Interviewer: The target is a Vibrio protein containing a TetR/AcrR family transcriptional regulator C-terminal domain: MALIYNPSISVEQQLADYLLQKLDFLYHDFGMPLAKMVIGEFIRAPELSEKYLHQLQNHDDKLEQWFADAIEDRKLKMQDPAQMSSMLMCLLNGNFMWPQLVANQEIPSRERRKQIIADIVQLFLDGYRCH

The starting design is an 86-residue minibinder: SEILEFLGFKNDDEFFEFFKGSRRLQQQFFDFVERIGRENLDNPDGRELVRLAREAREKLERGEATAKDLIAVLDLAIKVADEKRQ

Predicted complex (target, then binder):
Amino acid sequence: MALIYNPSISVEQQLADYLLQKLDFLYHDFGMPLAKMVIGEFIRAPELSEKYLHQLQNHDDKLEQWFADAIEDRKLKMQDPAQMSSMLMCLLNGNFMWPQLVANQEIPSRERRKQIIADIVQLFLDGYRCH
Amino acid sequence: SEILEFLGFKNDDEFFEFFKGSRRLQQQFFDFVERIGRENLDNPDGRELVRLAREAREKLERGEATAKDLIAVLDLAIKVADEKRQ
Repeated sequence: MALIYNPSISVEQQLADYLLQKLDFLYHDFGMPLAKMVIGEFIRAPELSEKYLHQLQNHDDKLEQWFADAIEDRKLKMQDPAQMSSMLMCLLNGNFMWPQLVANQEIPSRERRKQIIADIVQLFLDGYRCH
Repeated sequence: SEILEFLGFKNDDEFFEFFKGSRRLQQQFFDFVERIGRENLDNPDGRELVRLAREAREKLERGEATAKDLIAVLDLAIKVADEKRQ
């Protein structure tokens, strides 16, 4: 899936659509089982995960570039795009990955995902939007 | 792959190098994908998944596997799982 900054669409909608699509891949029948296997190895094999520490830092190159473009377009404050991407992905994973991974919670309906994502995006943009 | 990118891997080669470093992960992965295949033997893709997973595991044991071998198994497992969810 591509994320290309479009100045004709609100930053809210672009982020919400992207996050919802990422969840579609995570919640695919194979996604959560694979996530459990990989994250389990990061926990059990710290020397192996030291090589791949960037995965634990919620790295997303497409999202970083999107933030850089939105900043250049003066829609967002001048801040570090990598840190912004990490913070947004932490909010996503805290709502939609960790509860399902470690507490065995049910996958929320797509409608519920949209509601929570809207709240996440609003919270995030209240901190980063240009006035 | 989108799920690998969600997990923070930059590309298929990075995931393959991580995968090669953990015998436990290798065993868990192949056991899981073979189970998906065996649960779907009426589906030609399910039968192919079992065959492809066994071939990839053997290649890995001989040091001959590539990232492409692993991703082919992953992609087919996802396809079979999608068809079952229908």

Where do they meet?

Designer: At a mostly helical site on the target, where F30, L34, M37, V38, F42 and Y52 offer a hydrophobic surface amid polar residues. Every structure and binding outcome here is a computed prediction, not a measurement.

Interviewer: Binder E5 forms a salt bridge with target K62, and binder I36 touches target F30. How does binding shift, if at all, with E5D and I36L?

Designer: Predicted binding hardly shifts, so the start remains the working design. D5 keeps the bridge, while L36 loses a contact that seems dispensable.

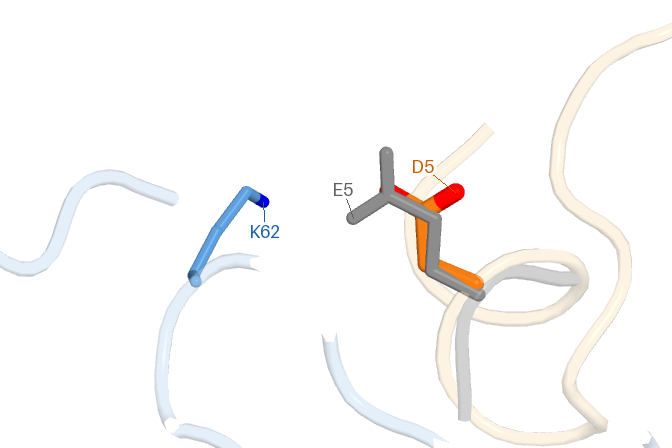
E5D beside target K62, with the old side chain gray, the new one orange and target residues blue. Here and below, any dashes link polar atoms that lie close in one sampled model; the discussion ignores those that don't recur across predictions.

Interviewer: Binder L74 and I78 touch target F30, and I78 also meets target H28. Characterise the outcome of L74V with I78E.

Designer: Essentially unchanged binding is predicted, and neither edit stays. Both new residues still reach F30, which may matter more than the lost H28 contact.

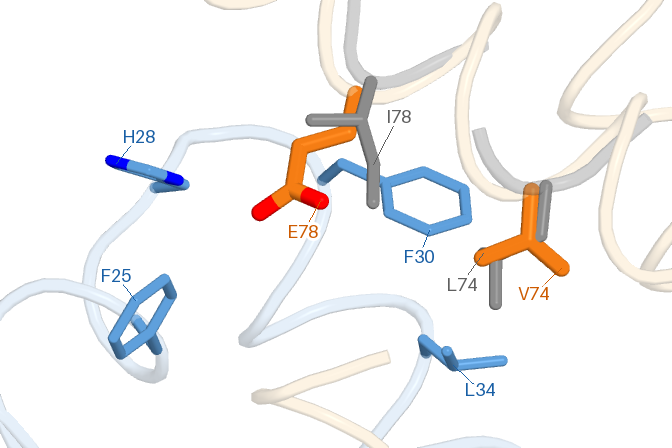
L74V and I78E with target F25, H28, F30 and L34.

Interviewer: Binder F32 lies against target F30, P33 and M37, and binder D82 hydrogen-bonds to target H28. Is F32H with D82E favourable?

Designer: Neutral in the model, so it isn't kept. E82 only grazes H28, but histidine retains all three contacts, suggesting another ring can serve at 32.

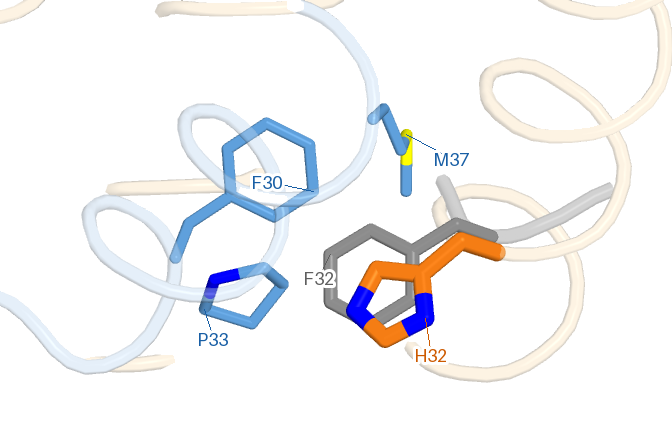
F32H with target F30, P33 and M37.

Interviewer: Binder E14 contacts target Y52 and Q55, and binder F18 sits among target V38, E41, F42, L48 and Y52. Do E14K and F18L reduce affinity?

Designer: Yes, predicted affinity falls, and the variant is dropped. L18 reaches only F42 and L48, and K14 loses the hydrogen bond to Q55. Either edit could be responsible.

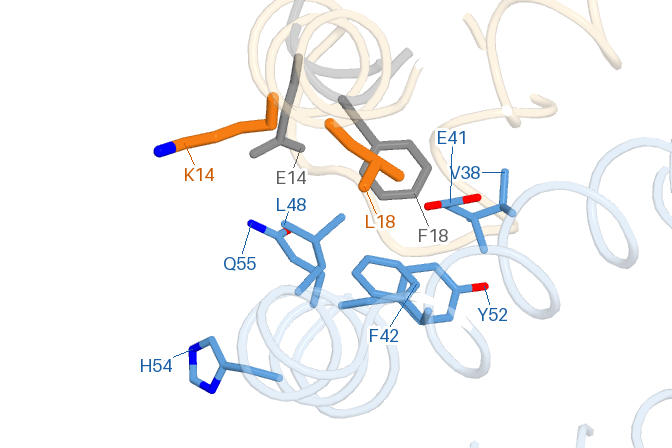
E14K and F18L with target residues including V38, F42, L48, Y52 and Q55.

Interviewer: Binder I78 and D82 both contact target H28. What's the likely effect of I78E with D82E?

Designer: No real change is predicted, so the working design stands. E78 still meets target F30, while contact with H28 nearly vanishes, suggesting that H28 contributes little.

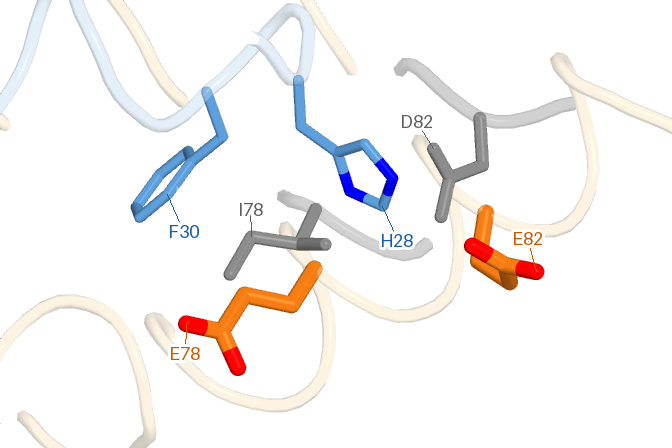
I78E and D82E with target H28 and F30.

Interviewer: Binder E2 contacts target M1, F25 and K62, while binder A65, in a loop, has no steady target partner. Do E2N and A65I favour binding or disfavour it?

Designer: They favour it in the model, and this becomes the working design. N2 keeps only F25, and I65 stays off the interface. Binder L7, F9 and K10 gain contacts with target I39, F42 and H59, respectively. That segment may settle better, though neither edit can be credited alone.

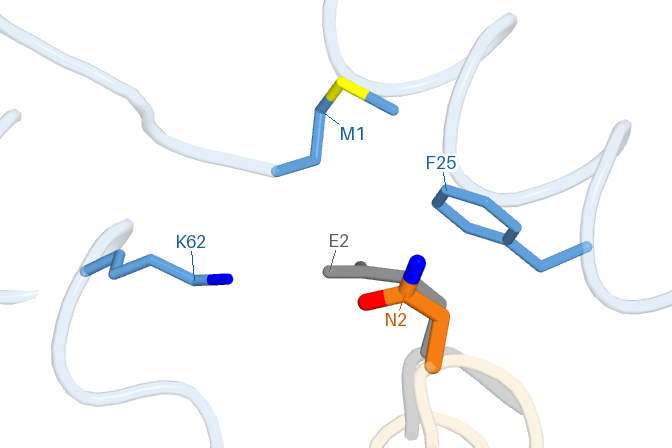
E2N with target M1, F25 and K62.

Interviewer: Binder N2 touches target F25, and binder A81 brushes target H28 and D29. How does binding shift with N2W and A81Y?

Designer: Predicted binding shifts sharply downward, so both are discarded. W2 keeps F25 and Y81 meets target D29 and F30, but binder I3 and L7 lose target L26 and I39, respectively. The added bulk may unseat the binder's first helix.

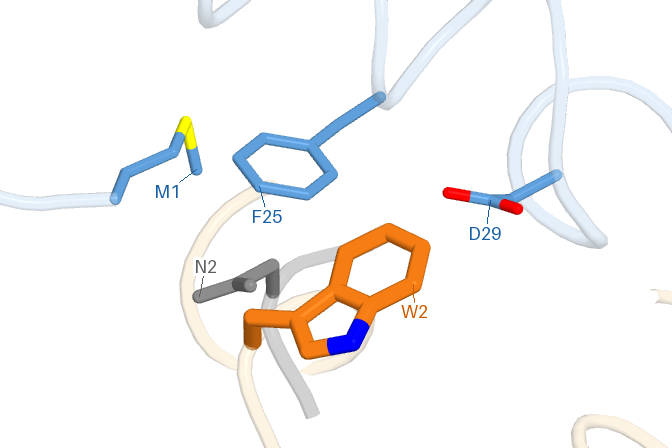
N2W with target M1, F25 and D29.

Interviewer: Binder F6 rests on target K22 and L26, and binder E14 now engages target K51, Y52 and Q55. Characterise F6M with E14D.

Designer: Impaired binding is predicted, and neither stays. M6 keeps both partners, but D14 loses the K51 salt bridge and Q55 hydrogen bond. Aspartate may be too short, though losing the ring at 6 could also matter.

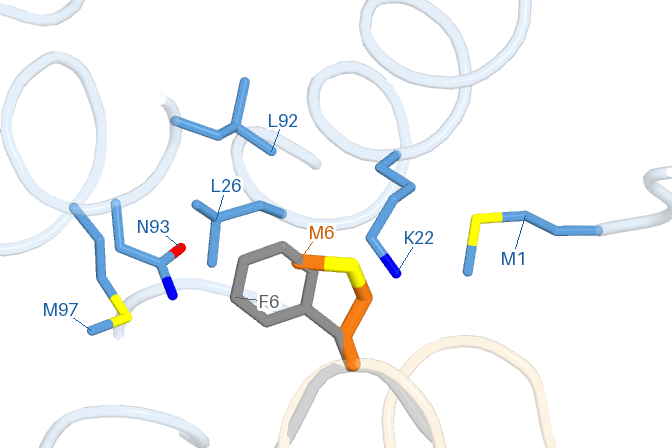
F6M with target residues including K22, L26 and M97.

Interviewer: Binder I3 touches target L26, G31 and L34, and binder F9 touches target V38, F42 and Y52. Is I3M with F9N favourable?

Designer: No, it's predicted to be unfavourable and is set aside. Polar N9 has no steady contact, and M3 moves to target A35, V38 and I39. Losing an aromatic anchor may let the binder slide.

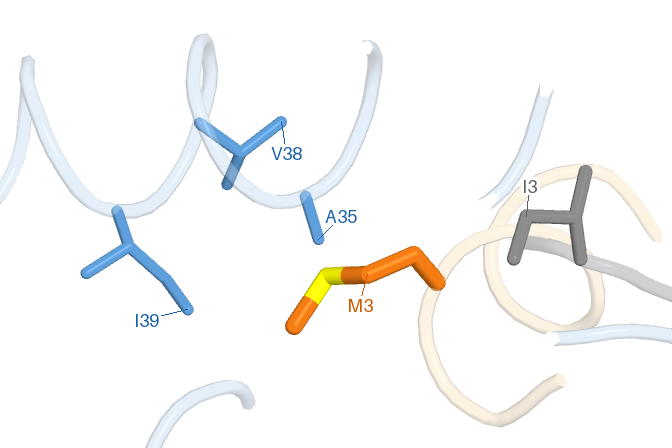
I3M with target A35, V38 and I39, the old binder overlaid on the new pose.

Interviewer: Binder F32 and L74 both lean on target F30. Do F32D and L74A reduce affinity?

Designer: Yes, predicted affinity drops steeply, so neither is kept. D32 only skims target P33 and M37, and A74 scarcely reaches F30. Adding charge and removing bulk probably leave this hydrophobic patch poorly covered.

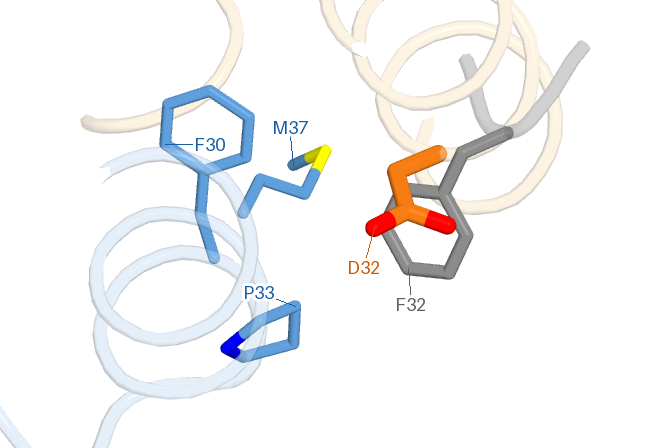
F32D with target F30, P33 and M37.

Interviewer: Binder G8 makes a backbone hydrogen bond with target Q55, and binder R85 a salt bridge with target D29. What's the likely effect of G8N with R85N?

Designer: A predicted loss, so the working design stands. N8 contacts target H54, Q55 and H59, but neighbouring binder F9 loses target F42 and Y52. N85 trades the bridge for a hydrogen bond. The loop may need glycine's flexibility, though the edits aren't separated.

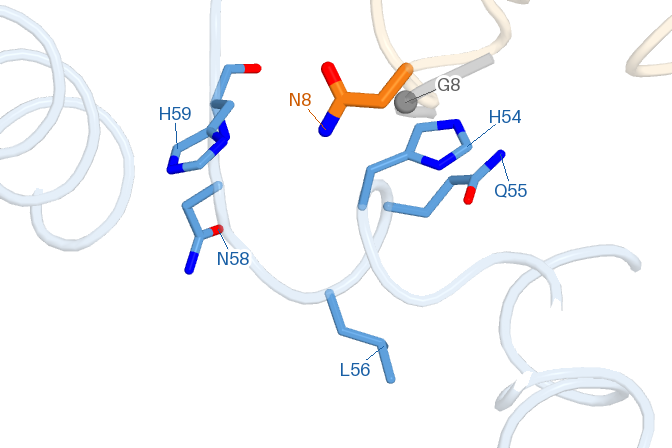
G8N with target residues including H54, Q55 and H59.

Interviewer: Binder F18 still sits among target V38, E41, F42, L48 and Y52, and binder A77 touches target F30. Do F18E and A77N favour binding or disfavour it?

Designer: They strongly disfavour it in the model and are dropped. N77 keeps F30. E18 gains a salt bridge to target K51 and a hydrogen bond to Y52 but loses V38, E41 and F42. Those polar bonds apparently can't replace the ring's packing.

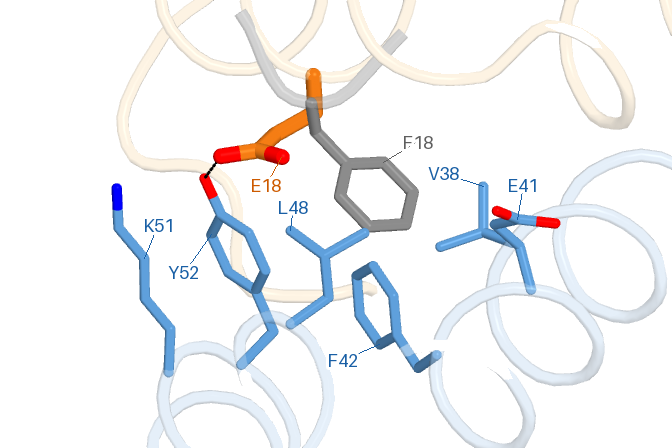
F18E with target V38, E41, F42, L48, K51 and Y52.

Interviewer: Binder E5 still pairs with target K62, and binder L74 with target F30. How does binding shift with E5D and L74V?

Designer: Predicted binding shifts upward, making this the working design. V74 keeps F30 and D5 has no steady contact, so the contacts don't explain the gain. Each edit appeared earlier in a neutral pair, which suggests context matters.

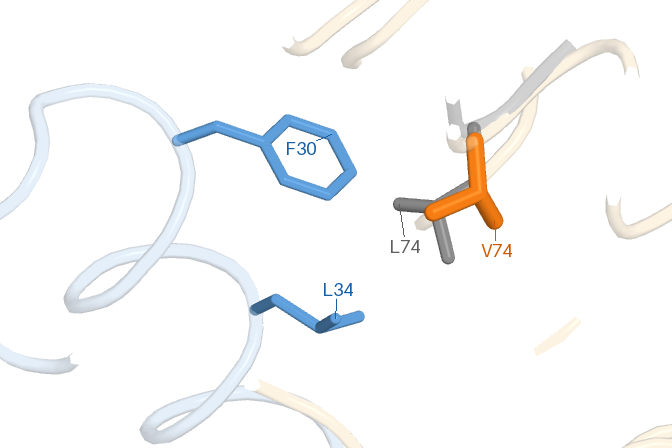
L74V with target F30 and L34.

Interviewer: Binder F18 now touches target E41, F42, L48 and Y52, and binder F32 covers target F30, P33 and M37. Characterise F18L with F32H.

Designer: Severely impaired binding is predicted, and neither stays. H32 keeps its partners, while L18 loses E41 and binder F9 loses target F42. F18L is the likelier cause, since both variants containing it fare worse, but histidine may cost more in this setting than before.

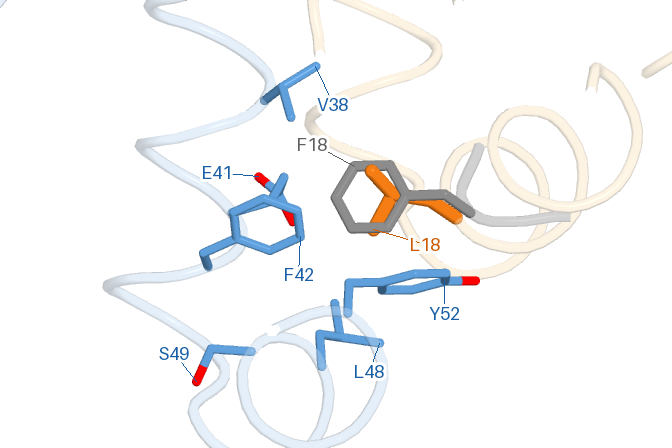
F18L with target residues including E41, F42, L48 and Y52.

Interviewer: Binder F9 nestles against target V38, F42 and Y52, and binder I78 against target H28 and F30. Is F9L with I78A favourable?

Designer: No, it's predicted to be highly unfavourable and is discarded. L9 exchanges all three partners for target Q55, and A78 keeps only F30. Position 78 tolerated glutamate earlier, so suspicion falls mainly on the missing ring at 9.

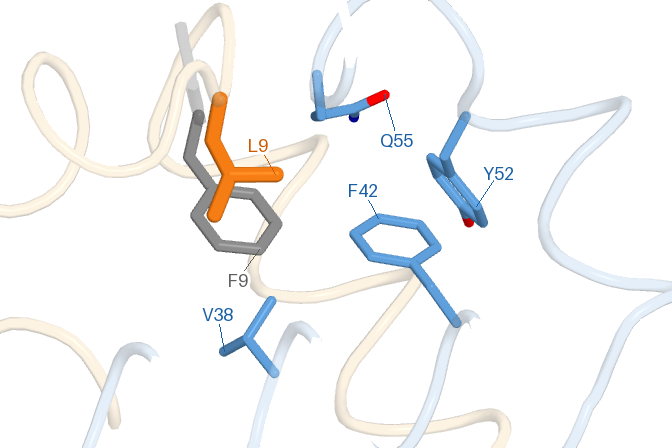
F9L with target V38, F42, Y52 and Q55.

Interviewer: Binder A77 touches target F30, and binder D82 hydrogen-bonds to target H28. Do A77M and D82V reduce affinity?

Designer: Yes, modelled affinity falls, and neither is kept. M77 still meets F30, while V82 loses the hydrogen bond. Variants with D82E tolerated that loss, so crowding at 77 or a hydrophobic residue at 82 may be the cause.

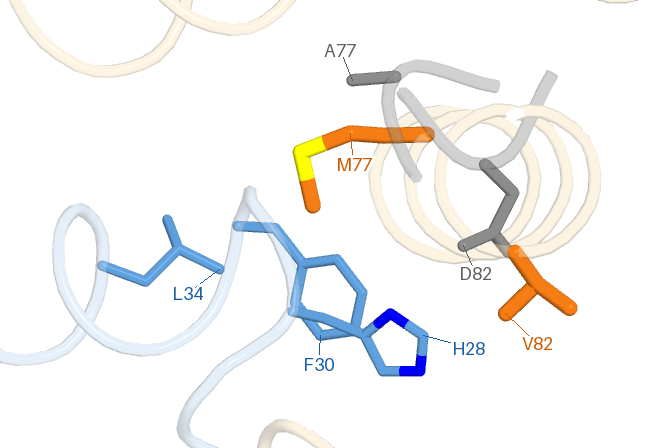
A77M and D82V with target H28, F30 and L34.

Interviewer: Which design is best overall?

Designer: The one carrying E2N, E5D, A65I and L74V, predicted to bind far better than the start: SNILDFLGFKNDDEFFEFFKGSRRLQQQFFDFVERIGRENLDNPDGRELVRLAREAREKLERGEITAKDLIAVVDLAIKVADEKRQ

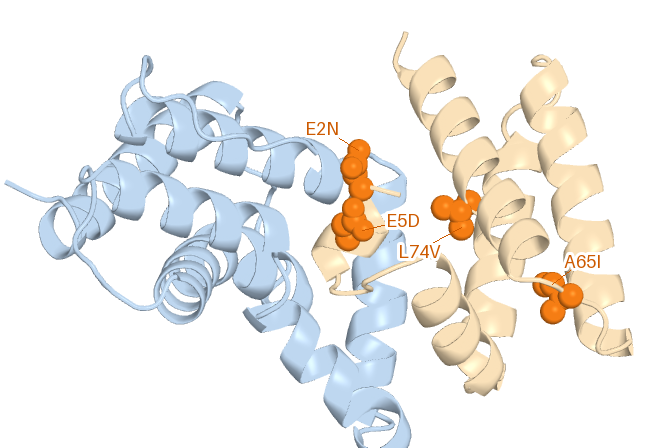
The final complex, with the target pale blue, the binder pale orange and side chains that differ from the start as orange spheres.

Interviewer: What does this target want from a binder?

Designer: The predictions favour phenylalanines at binder positions 9 and 18, against target F42 and Y52, with hydrophobic binder I3, F6 and L7 covering target L26, L34 and V38. Around target F30, P33 and M37, they favour a ring at binder 32, a modest hydrophobic residue such as valine at 74, and alanine at 77. Glutamate at binder 14 reaches target K51 and Q55, and glycine seems to suit binder 8.

Because the edits come in pairs, these preferences are inferences. The predictions argue against charge at binder 18 or 32, against giving up the rings at 9 and 18, even for leucine, and against bulky aromatics at 2 and 81 together.